The starting design is a 90-residue helical minibinder modelled against an MmcQ/YjbR family DNA-binding protein.

Target sequence: MNLFEIGCFESFTLSLPGVSLVDQWGARVAKVSGKVFTLLRLVSPDLNSIVFKCPEESFVVLTGIEGVKQAPYFAKRQWVCVSKEAGLSDSELDAYLRRSYQLVAKGLTKQVRQELGIRLE

Starting sequence: MNPKYLDEKDARELIRLLRELGEKGVSDERSEEIVEAFIKRVFAKRGLSEKLAEAFYEAWDDNGGFDLDLEDKYALEFLETNYQEVIDNN

Here is the predicted structure of the unmutated complex.
């Protein structure tokens, strides 16, 4: 599944419990209980880039790859922006987006997770 | 209740400040100090607490952080979104 394609991005993100989509800030933004976990950029300069949250160890590895950068700027070192040209496989990107969802959902209260049917791994 | 949006002049000044800090390569730690001080000053001018100013800055991280490469209209939208979330939830 090519997650840089907007239809695929929407299908993937909406398959996760408690997810809603909104267009904000020049992007298709995916939120779990109102908290962003990933977005697909729809405007230049980073058209067809995907932003997601990652743990610090992944941040260090990922930002060492050409086509991946810390994003957005002035965020804690927890968010990366991956261009299509970075060459991550579909399965790698799938795993990173699921991890981002888990990290963000972990910050929700137990009650909210239960109400939305969210299970943490 | 919040009868006002974020002051556009202040928001544009904040955007300019953020871009300048990024362009000059100011360290993350120093940039954070400068930006938080600016936000506290803006909030204090409007009678808003330092706690709310801190919450506003922290909300950026919850929304993926501020993107220096966005056009002004999207950058302003990001700031307005975070401001409203903080005012509505505090």
């Amino acid at each position: 599944m090519n997650l840089f394609e907007i239809g695929c991005f929407e299908s993937f993100t909406l398959s996760l419990p408690g997810v809603s989509l909104v267009d904000q800030w020049g992007a298709r933004v995916a939120k779990v209980s109102g908290k962003v976990f990933t977005l697909l950029r729809l405007v230049s300069p980073d058209l067809n880039s995907i932003v997601f949250k990652c743990p610090e160890e992944s941040f260090v590895v990922l930002t060492g790859i050409e086509g991946v950068k810390q994003a957005p700027y002035f965020a804690k070192r927890q968010w990366v922006c991956v261009s299509k040209e970075a060459g991550l496989s579909d399965s790698e990107l799938d795993a990173y987006l699921r991890r981002s969802y888990q990290l963000v959902a972990k910050g929700l209260t137990k009650q909210v997770r239960q109400e939305l049917g969210i299970r943490l791994e | 209740m919040n009868p006002k949006y974020l002051d556009e002049k202040d928001a544009r000044e904040l955007i300019r400040l953020l871009r300048e800090l990024g362009e000059k390569g100011v360290s993350d730690e120093r940039s954070e100090e400068i930006v938080e001080a600016f936000i506290k000053r803006v909030f204090a001018k409007r009678g808003l607490s330092e706690k709310l100013a801190e919450a506003f800055y922290e909300a950026w991280d919850d929304n993926g952080g501020f993107d220096l490469d966005l056009e002004d209209k999207y950058a302003l939208e990001f700031l307005e979104t975070n401001y409203q979330e903080v005012i509505d939830n505090n």

Binder helices 1 and 2 rest against target F74, and helix 3 reaches target K76 and W79. The following loop runs along target P72 and Y73, while helix 4 gathers around target W25. All structures and binding effects here are computed, not measured.

Each design mutates the reference, meaning the best binder so far, and its mutations carry forward only if it becomes the new reference.

## Design 1

Binder G65 lightly brushes target P72, Y73 and A75. Would G to D at position 65 be preferred over the reference?

No, the reference is predicted to bind far better. The variant has no reliable pose; perhaps this loop needs glycine's small size or backbone freedom.

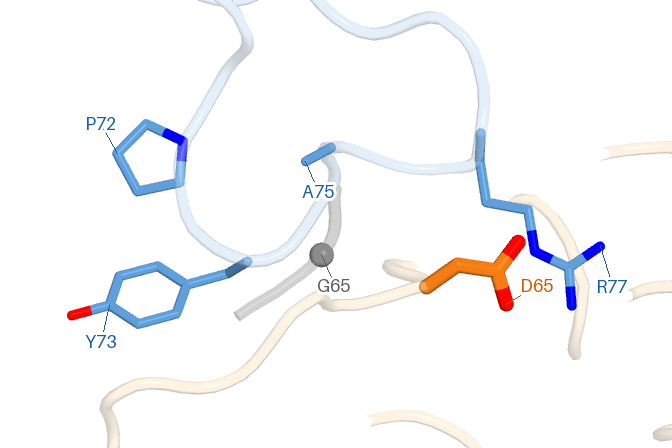
G to D at position 65, old residue gray and new orange, with target P72, Y73 and A75 in blue. The close-ups each come from a single predicted structure, whose polar contacts are dashed; the text counts only contacts that most of the models share.

## Design 2

Binder L18 touches target F74, and binder Y74 lies against target W25, G26 and V43. What happens with L to I at position 18 and Y to I at position 74?

Predicted binding gets weaker, and placement becomes uncertain. Isoleucine may cover less surface than the tyrosine ring, though either mutation could be responsible.

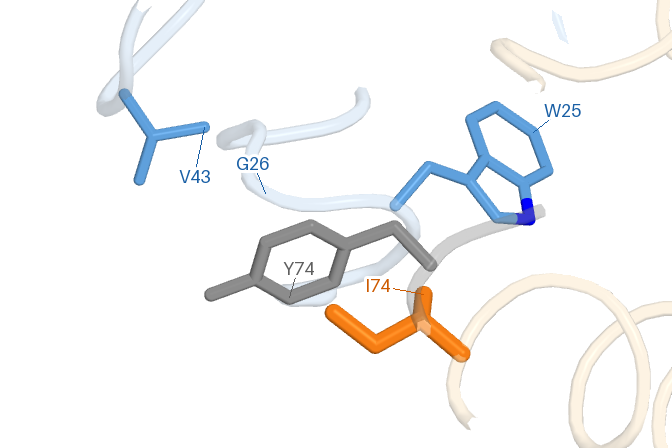
Y to I at position 74, with target W25, G26 and V43.

## Design 3

Binder D69 pairs with target K69 but lies near the like-charged target D46; binder Y74 covers target W25. Do D to W at position 69 and Y to T at position 74 damage binding?

They do; modelled binding suffers badly. No dependable complex emerges, plausibly because a salt bridge and an aromatic contact go together.

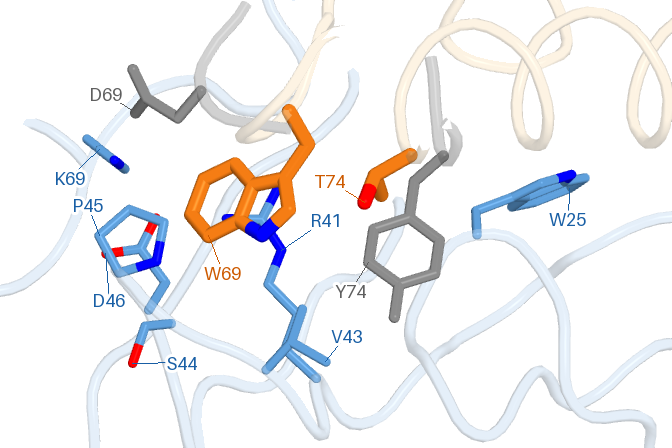
D to W at position 69 and Y to T at 74, overlaid near target W25 and K69.

## Design 4

Binder N63 meets target W25 and V36, binder G65 grazes target P72, and binder D67 forms a salt bridge with target R41. How do N to M at position 63, G to V at position 65 and D to Q at position 67 stack up against the reference?

Far behind it in predicted binding. The new contacts are unresolved, but crowding the loop and removing its partner for target R41 could both hurt.

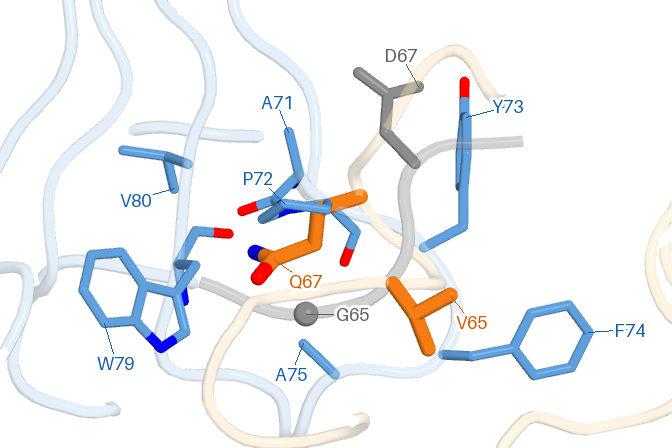
D to Q at position 67 and G to V at 65, overlaid near target P72 and Y73.

## Design 5

Binder D61 hydrogen-bonds to target K76's backbone, binder F66 pairs backbones with target Y73, and binder D69 attracts target K69. Is the binder improved by D to L at position 61, F to A at position 66 and D to T at position 69?

It appears not; computed binding worsens. Without a trustworthy pose, losing both acidic groups is only a possible explanation.

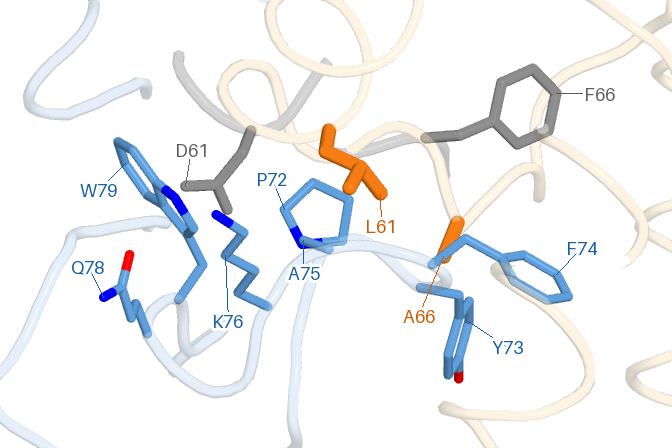
D to L at position 61 and F to A at 66, overlaid near target Y73 and K76.

## Design 6

Binder L68 contacts target Y73 and F74, binder L70 skims target W25, and binder A75 makes no lasting contact. Can I order L to E at positions 68 and 70, plus A to L at position 75, without worrying about losing binding?

No, binding is expected to drop sharply. The binder finds no clear seat, perhaps because charged glutamates suit these aromatic surfaces poorly.

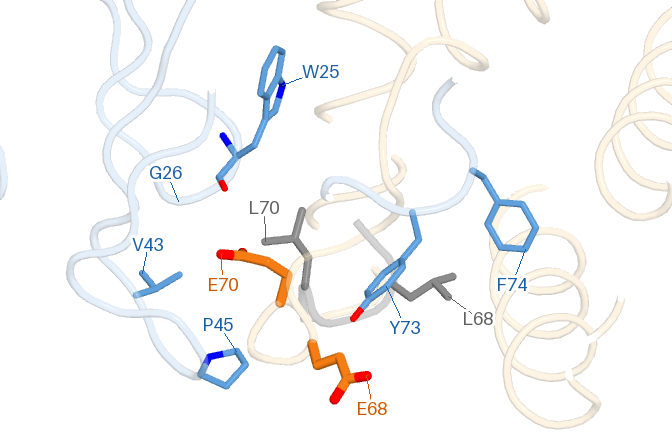
L to E at positions 68 and 70, overlaid near target W25, Y73 and F74.

## Design 7

Binder N63 and E77 both touch target W25, while binder F66 bonds to target Y73's backbone. Would N to A at position 63, F to L at position 66 and E to D at position 77 be preferred over the reference?

No, predicted binding strongly favors the reference. The geometry is uncertain, but shorter side chains at 63 and 77 may fail to reach target W25.

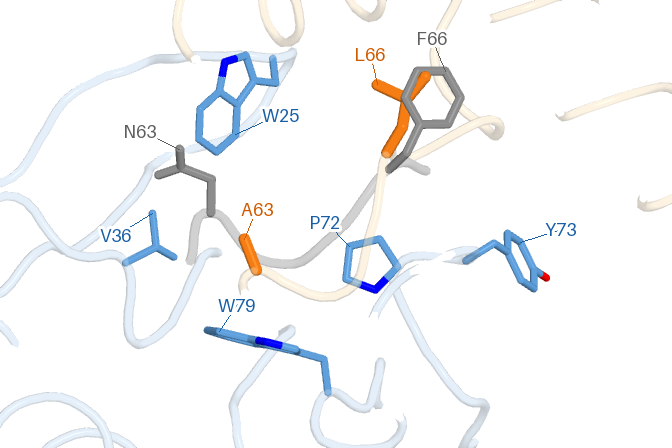
N to A at position 63 and F to L at 66, overlaid near target W25 and Y73.

## Design 8

Binder N63 and F78 lean on target W25, and binder D69 pairs with target K69. What happens with N to L at position 63, D to M at position 69 and F to W at position 78?

Modelled binding gets much weaker, with no convincing arrangement. Altered packing around target W25 or the missing salt bridge might contribute.

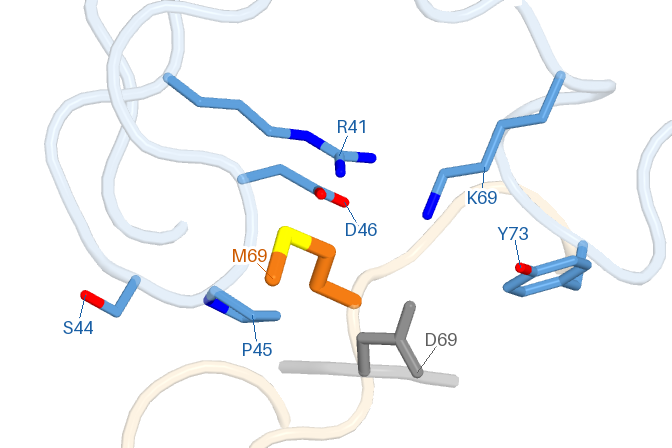
D to M at position 69, overlaid near target P45, D46 and K69.

## Design 9

Binder E77 lies along target Q24 and W25, hydrogen-bonding to the latter's backbone. Does E to V at position 77 damage binding?

It does; predicted binding suffers severely. No firm pose results, but this single mutation suggests that glutamate's reach and hydrogen bond matter, since valine offers neither.

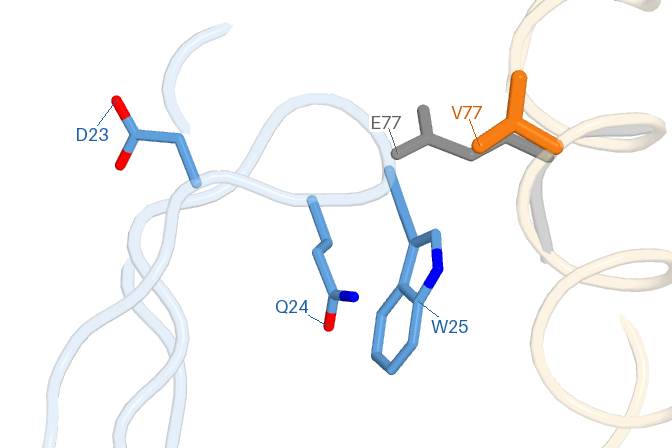
E to V at position 77, overlaid near target D23, Q24 and W25.

## Design 10

Binder W60 grazes target F74, binder G64 skirts target A71, P72, A75 and W79, and binder Y74 covers target W25. How do W to I at position 60, G to Y at position 64 and Y to V at position 74 compare with the reference?

They fall far behind in computed binding. Placement is unreliable; a ring at 64 may not fit, while the ring at 74 may be missed.

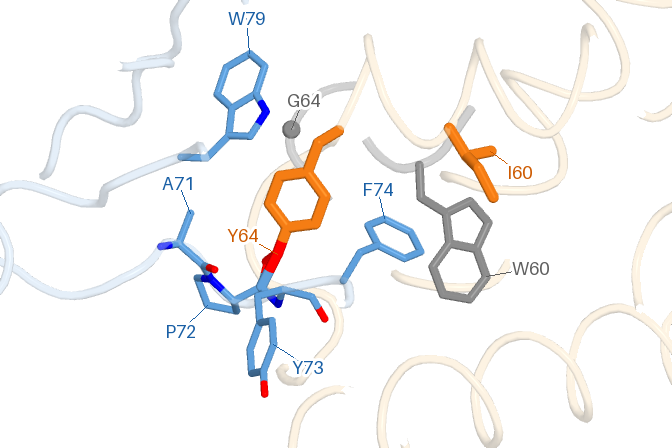
G to Y at position 64 and W to I at 60, with target P72, F74 and W79.

## Design 11

Binder D67 pairs with target R41; binder Y74 and T81 touch target W25, the threonine also hydrogen-bonding to it. Is the binder improved by D to L at position 67, Y to E at position 74 and T to K at position 81?

It appears not; predicted binding worsens greatly. Contacts cannot be assigned, but two new charges beside the tryptophan and a lost salt bridge are plausible costs.

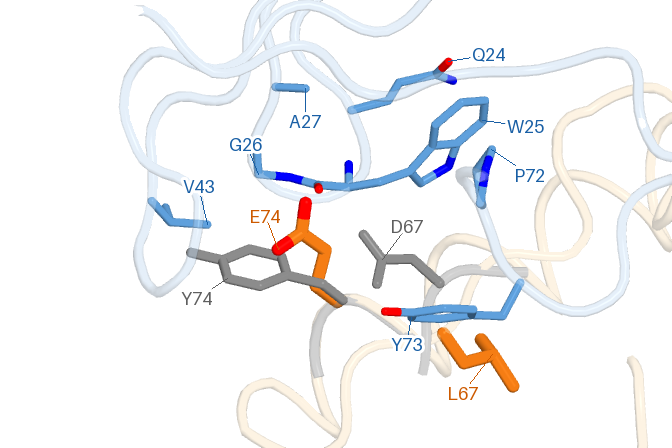
Y to E at position 74 and D to L at 67, overlaid near target W25 and P72.

## Design 12

Binder G64 sits just within reach of target A71, P72, A75 and W79. Can I order G to Q at position 64 without risking binding?

No, a steep drop is predicted, and the pose is unsettled. Glycine's light contacts probably conceal a tight space or a turn that disfavors side chains.

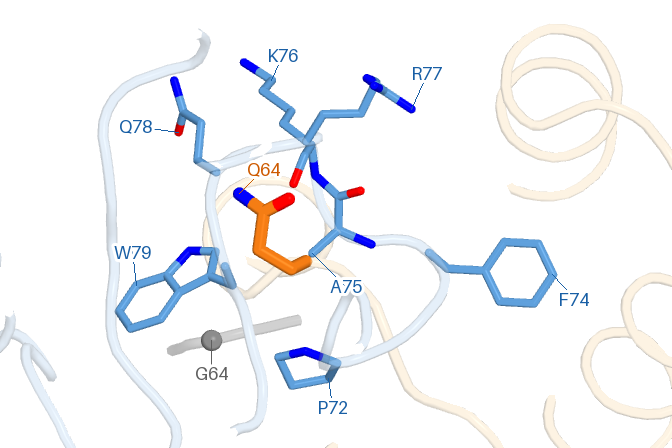
G to Q at position 64, overlaid near target P72, A75 and W79.

## Design 13

Binder N63, Y74 and, faintly, L70 all contact target W25. Would N to I at position 63, L to Y at position 70 and Y to I at position 74 be preferred over the reference?

No, the reference is expected to bind much better. The variant docks ambiguously; a new ring at 70 apparently cannot offset the other changes.

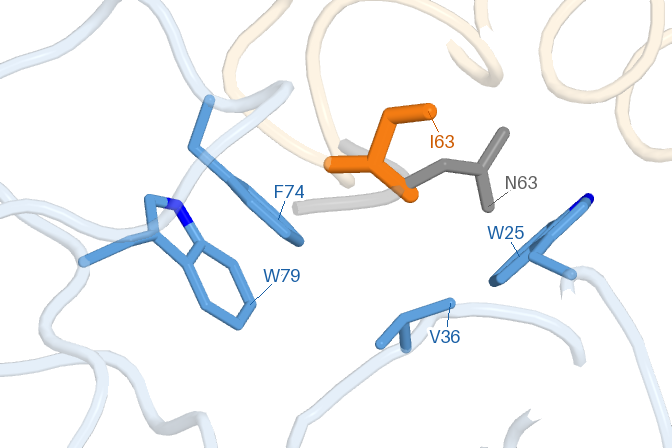
N to I at position 63, with target W25 and V36.

## Design 14

Binder Y57 makes only glancing contact with target F74. What happens if we go with Y to V at position 57?

Predicted binding improves, making this the reference. Binder V57 packs against target F74, and binder L18 and G22 gain backbone hydrogen bonds to target Y73, although binder D61 loses its bond to target K76's backbone. The smaller hydrophobic side chain may let the target's rings settle closer.

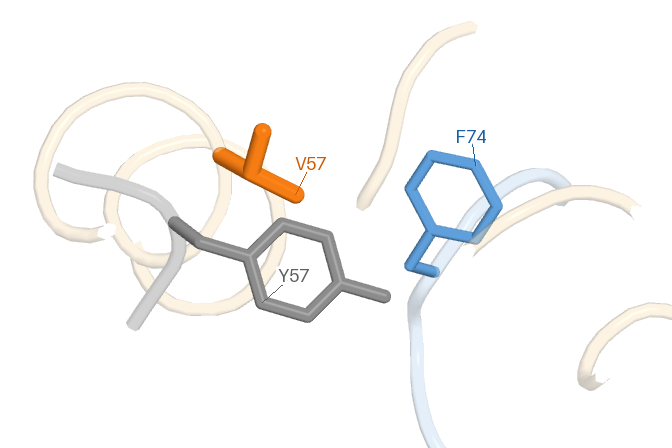
Y to V at position 57, with target F74.

## Design 15

Binder G22 and D28 hydrogen-bond to target Y73 and Q70, respectively, and binder W60 now presses on target F74. Do G to K at position 22, D to E at position 28 and W to M at position 60 damage binding?

They don't; modelled binding improves, and all three join V57 in the reference. Binder E28 rests on target Y73, which binder K22 only brushes, and binder M60 keeps contact with target F74. Binder D67 gains packing against target P72, while several contacts with target Y73 disappear. Flexible methionine may fit better, but the contacts don't clearly explain the gain.

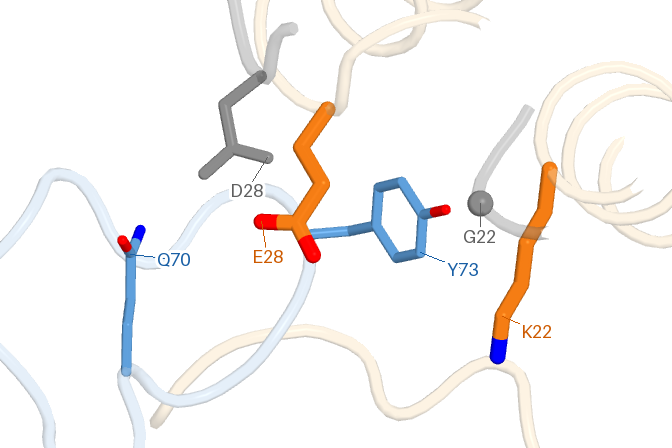
D to E at position 28 and G to K at 22, with target Q70 and Y73.

## Design 16

Binder D61 contacts target F74, A75, K76 and W79; binder F78 and, marginally, L70 meet target W25. How do D to V at position 61, L to F at position 70 and F to W at position 78 stack up against the reference?

Far behind it in predicted binding, with no well-defined pose. Valine may unsettle helix 3, or the larger rings may crowd target W25.

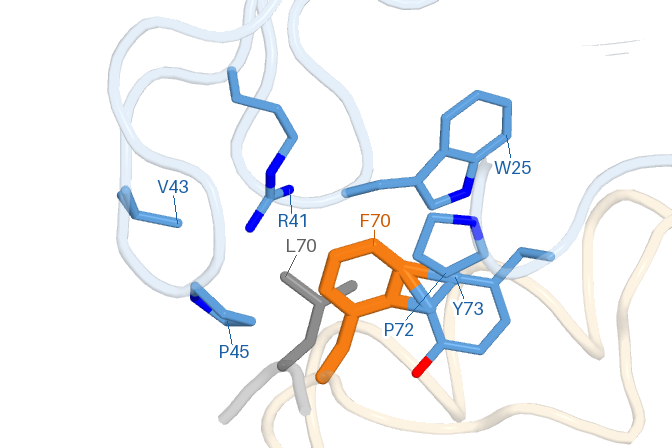
L to F at position 70, with target W25, R41 and V43.

## Design 17

Binder V35 touches target F74, binder N63 meets target W25, and binder G64 skims target A75 and W79. Is the binder improved by V to M at position 35, N to L at position 63 and G to L at position 64?

It appears not; computed binding is far worse. The interface is unresolved, but losing G64 is a likely contributor, given design 12.

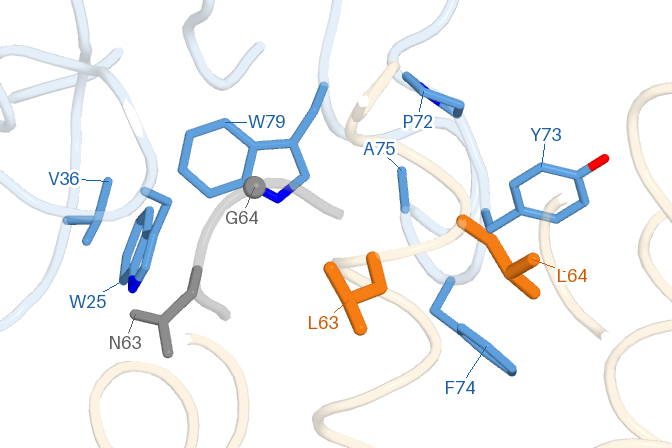
G to L at position 64 and N to L at 63, overlaid near target W25 and W79.

## Design 18

Binder R30 has no consistent target contact, binder D61 bonds through its backbone to target F74 and W79, and binder N63 touches target W25. Can I order R to K at position 30, D to E at position 61 and N to Q at position 63 without losing binding?

No, binding is predicted to fall sharply. Binder E61 forms a salt bridge with target K76 but loses those backbone bonds, binder Q63 merely grazes target W25, and binder K30 remains uninvolved. Length at 61 and 63 may matter even when chemistry is conserved.

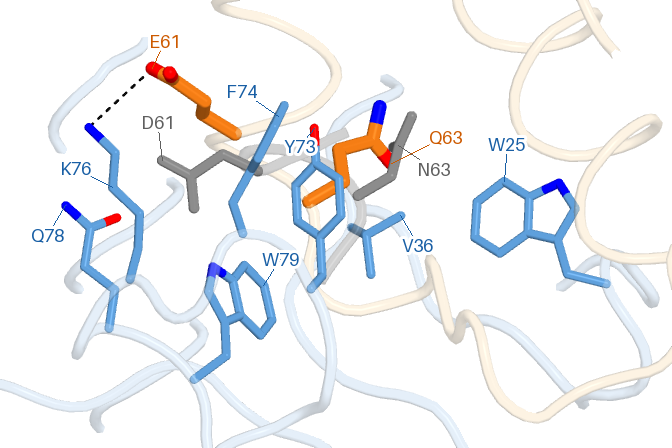
D to E at position 61 and N to Q at 63, with target W25, F74 and K76.

## Design 19

Binder V35 contacts target F74, and binder L68 contacts target Y73. Would V to F at position 35 with L to P at position 68 be preferred over the reference?

Yes, it is predicted to bind better and becomes the reference. Both positions keep their partners, and binder F66 gains a backbone hydrogen bond with target P72. Phenylalanine may add aromatic packing and proline may steady the loop, though neither is tested alone.

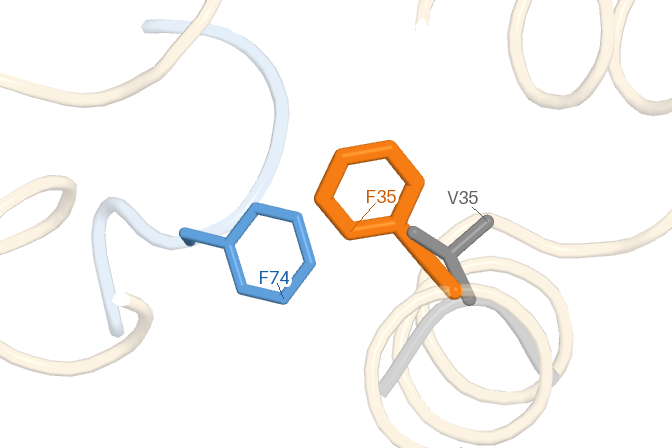
V to F at position 35, with target F74.

## What the target wants

Design 19 is the best overall, predicted to bind far better than the start. It carries K22, E28, F35, V57, M60 and P68.

Final sequence: MNPKYLDEKDARELIRLLRELKEKGVSEERSEEIFEAFIKRVFAKRGLSEKLAEAFVEAMDDNGGFDPDLEDKYALEFLETNYQEVIDNN

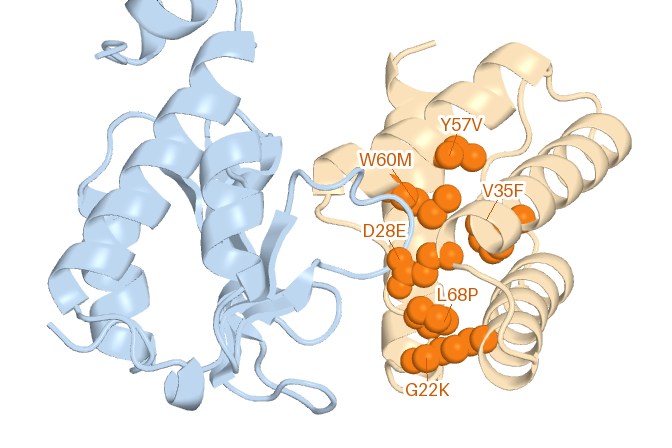
The final complex, target pale blue and binder pale orange, with side chains differing from the start as orange spheres.

The predictions favor a binder that holds two aromatic patches. Target F74 takes hydrophobic side chains, with binder F35 and M60 alongside a compact V57, while neighboring target Y73 meets binder L18, E28 and P68. Target W25 takes the rings of binder Y74 and F78, a short polar N63, and hydrogen bonds from binder E77 and T81.

Between these patches, the models favor backbone pairing through binder D61 and F66, with acidic binder E58 and D61 facing target K76 and binder D67 facing target R41.

The clearest things to avoid, each costly as a single mutation, are replacing binder G64 or G65 with a larger residue and trading E77 for valine. Combined mutations also argue, less directly, against removing the ring at binder position 74, changing D61 or N63, or placing glutamates at 68 and 70.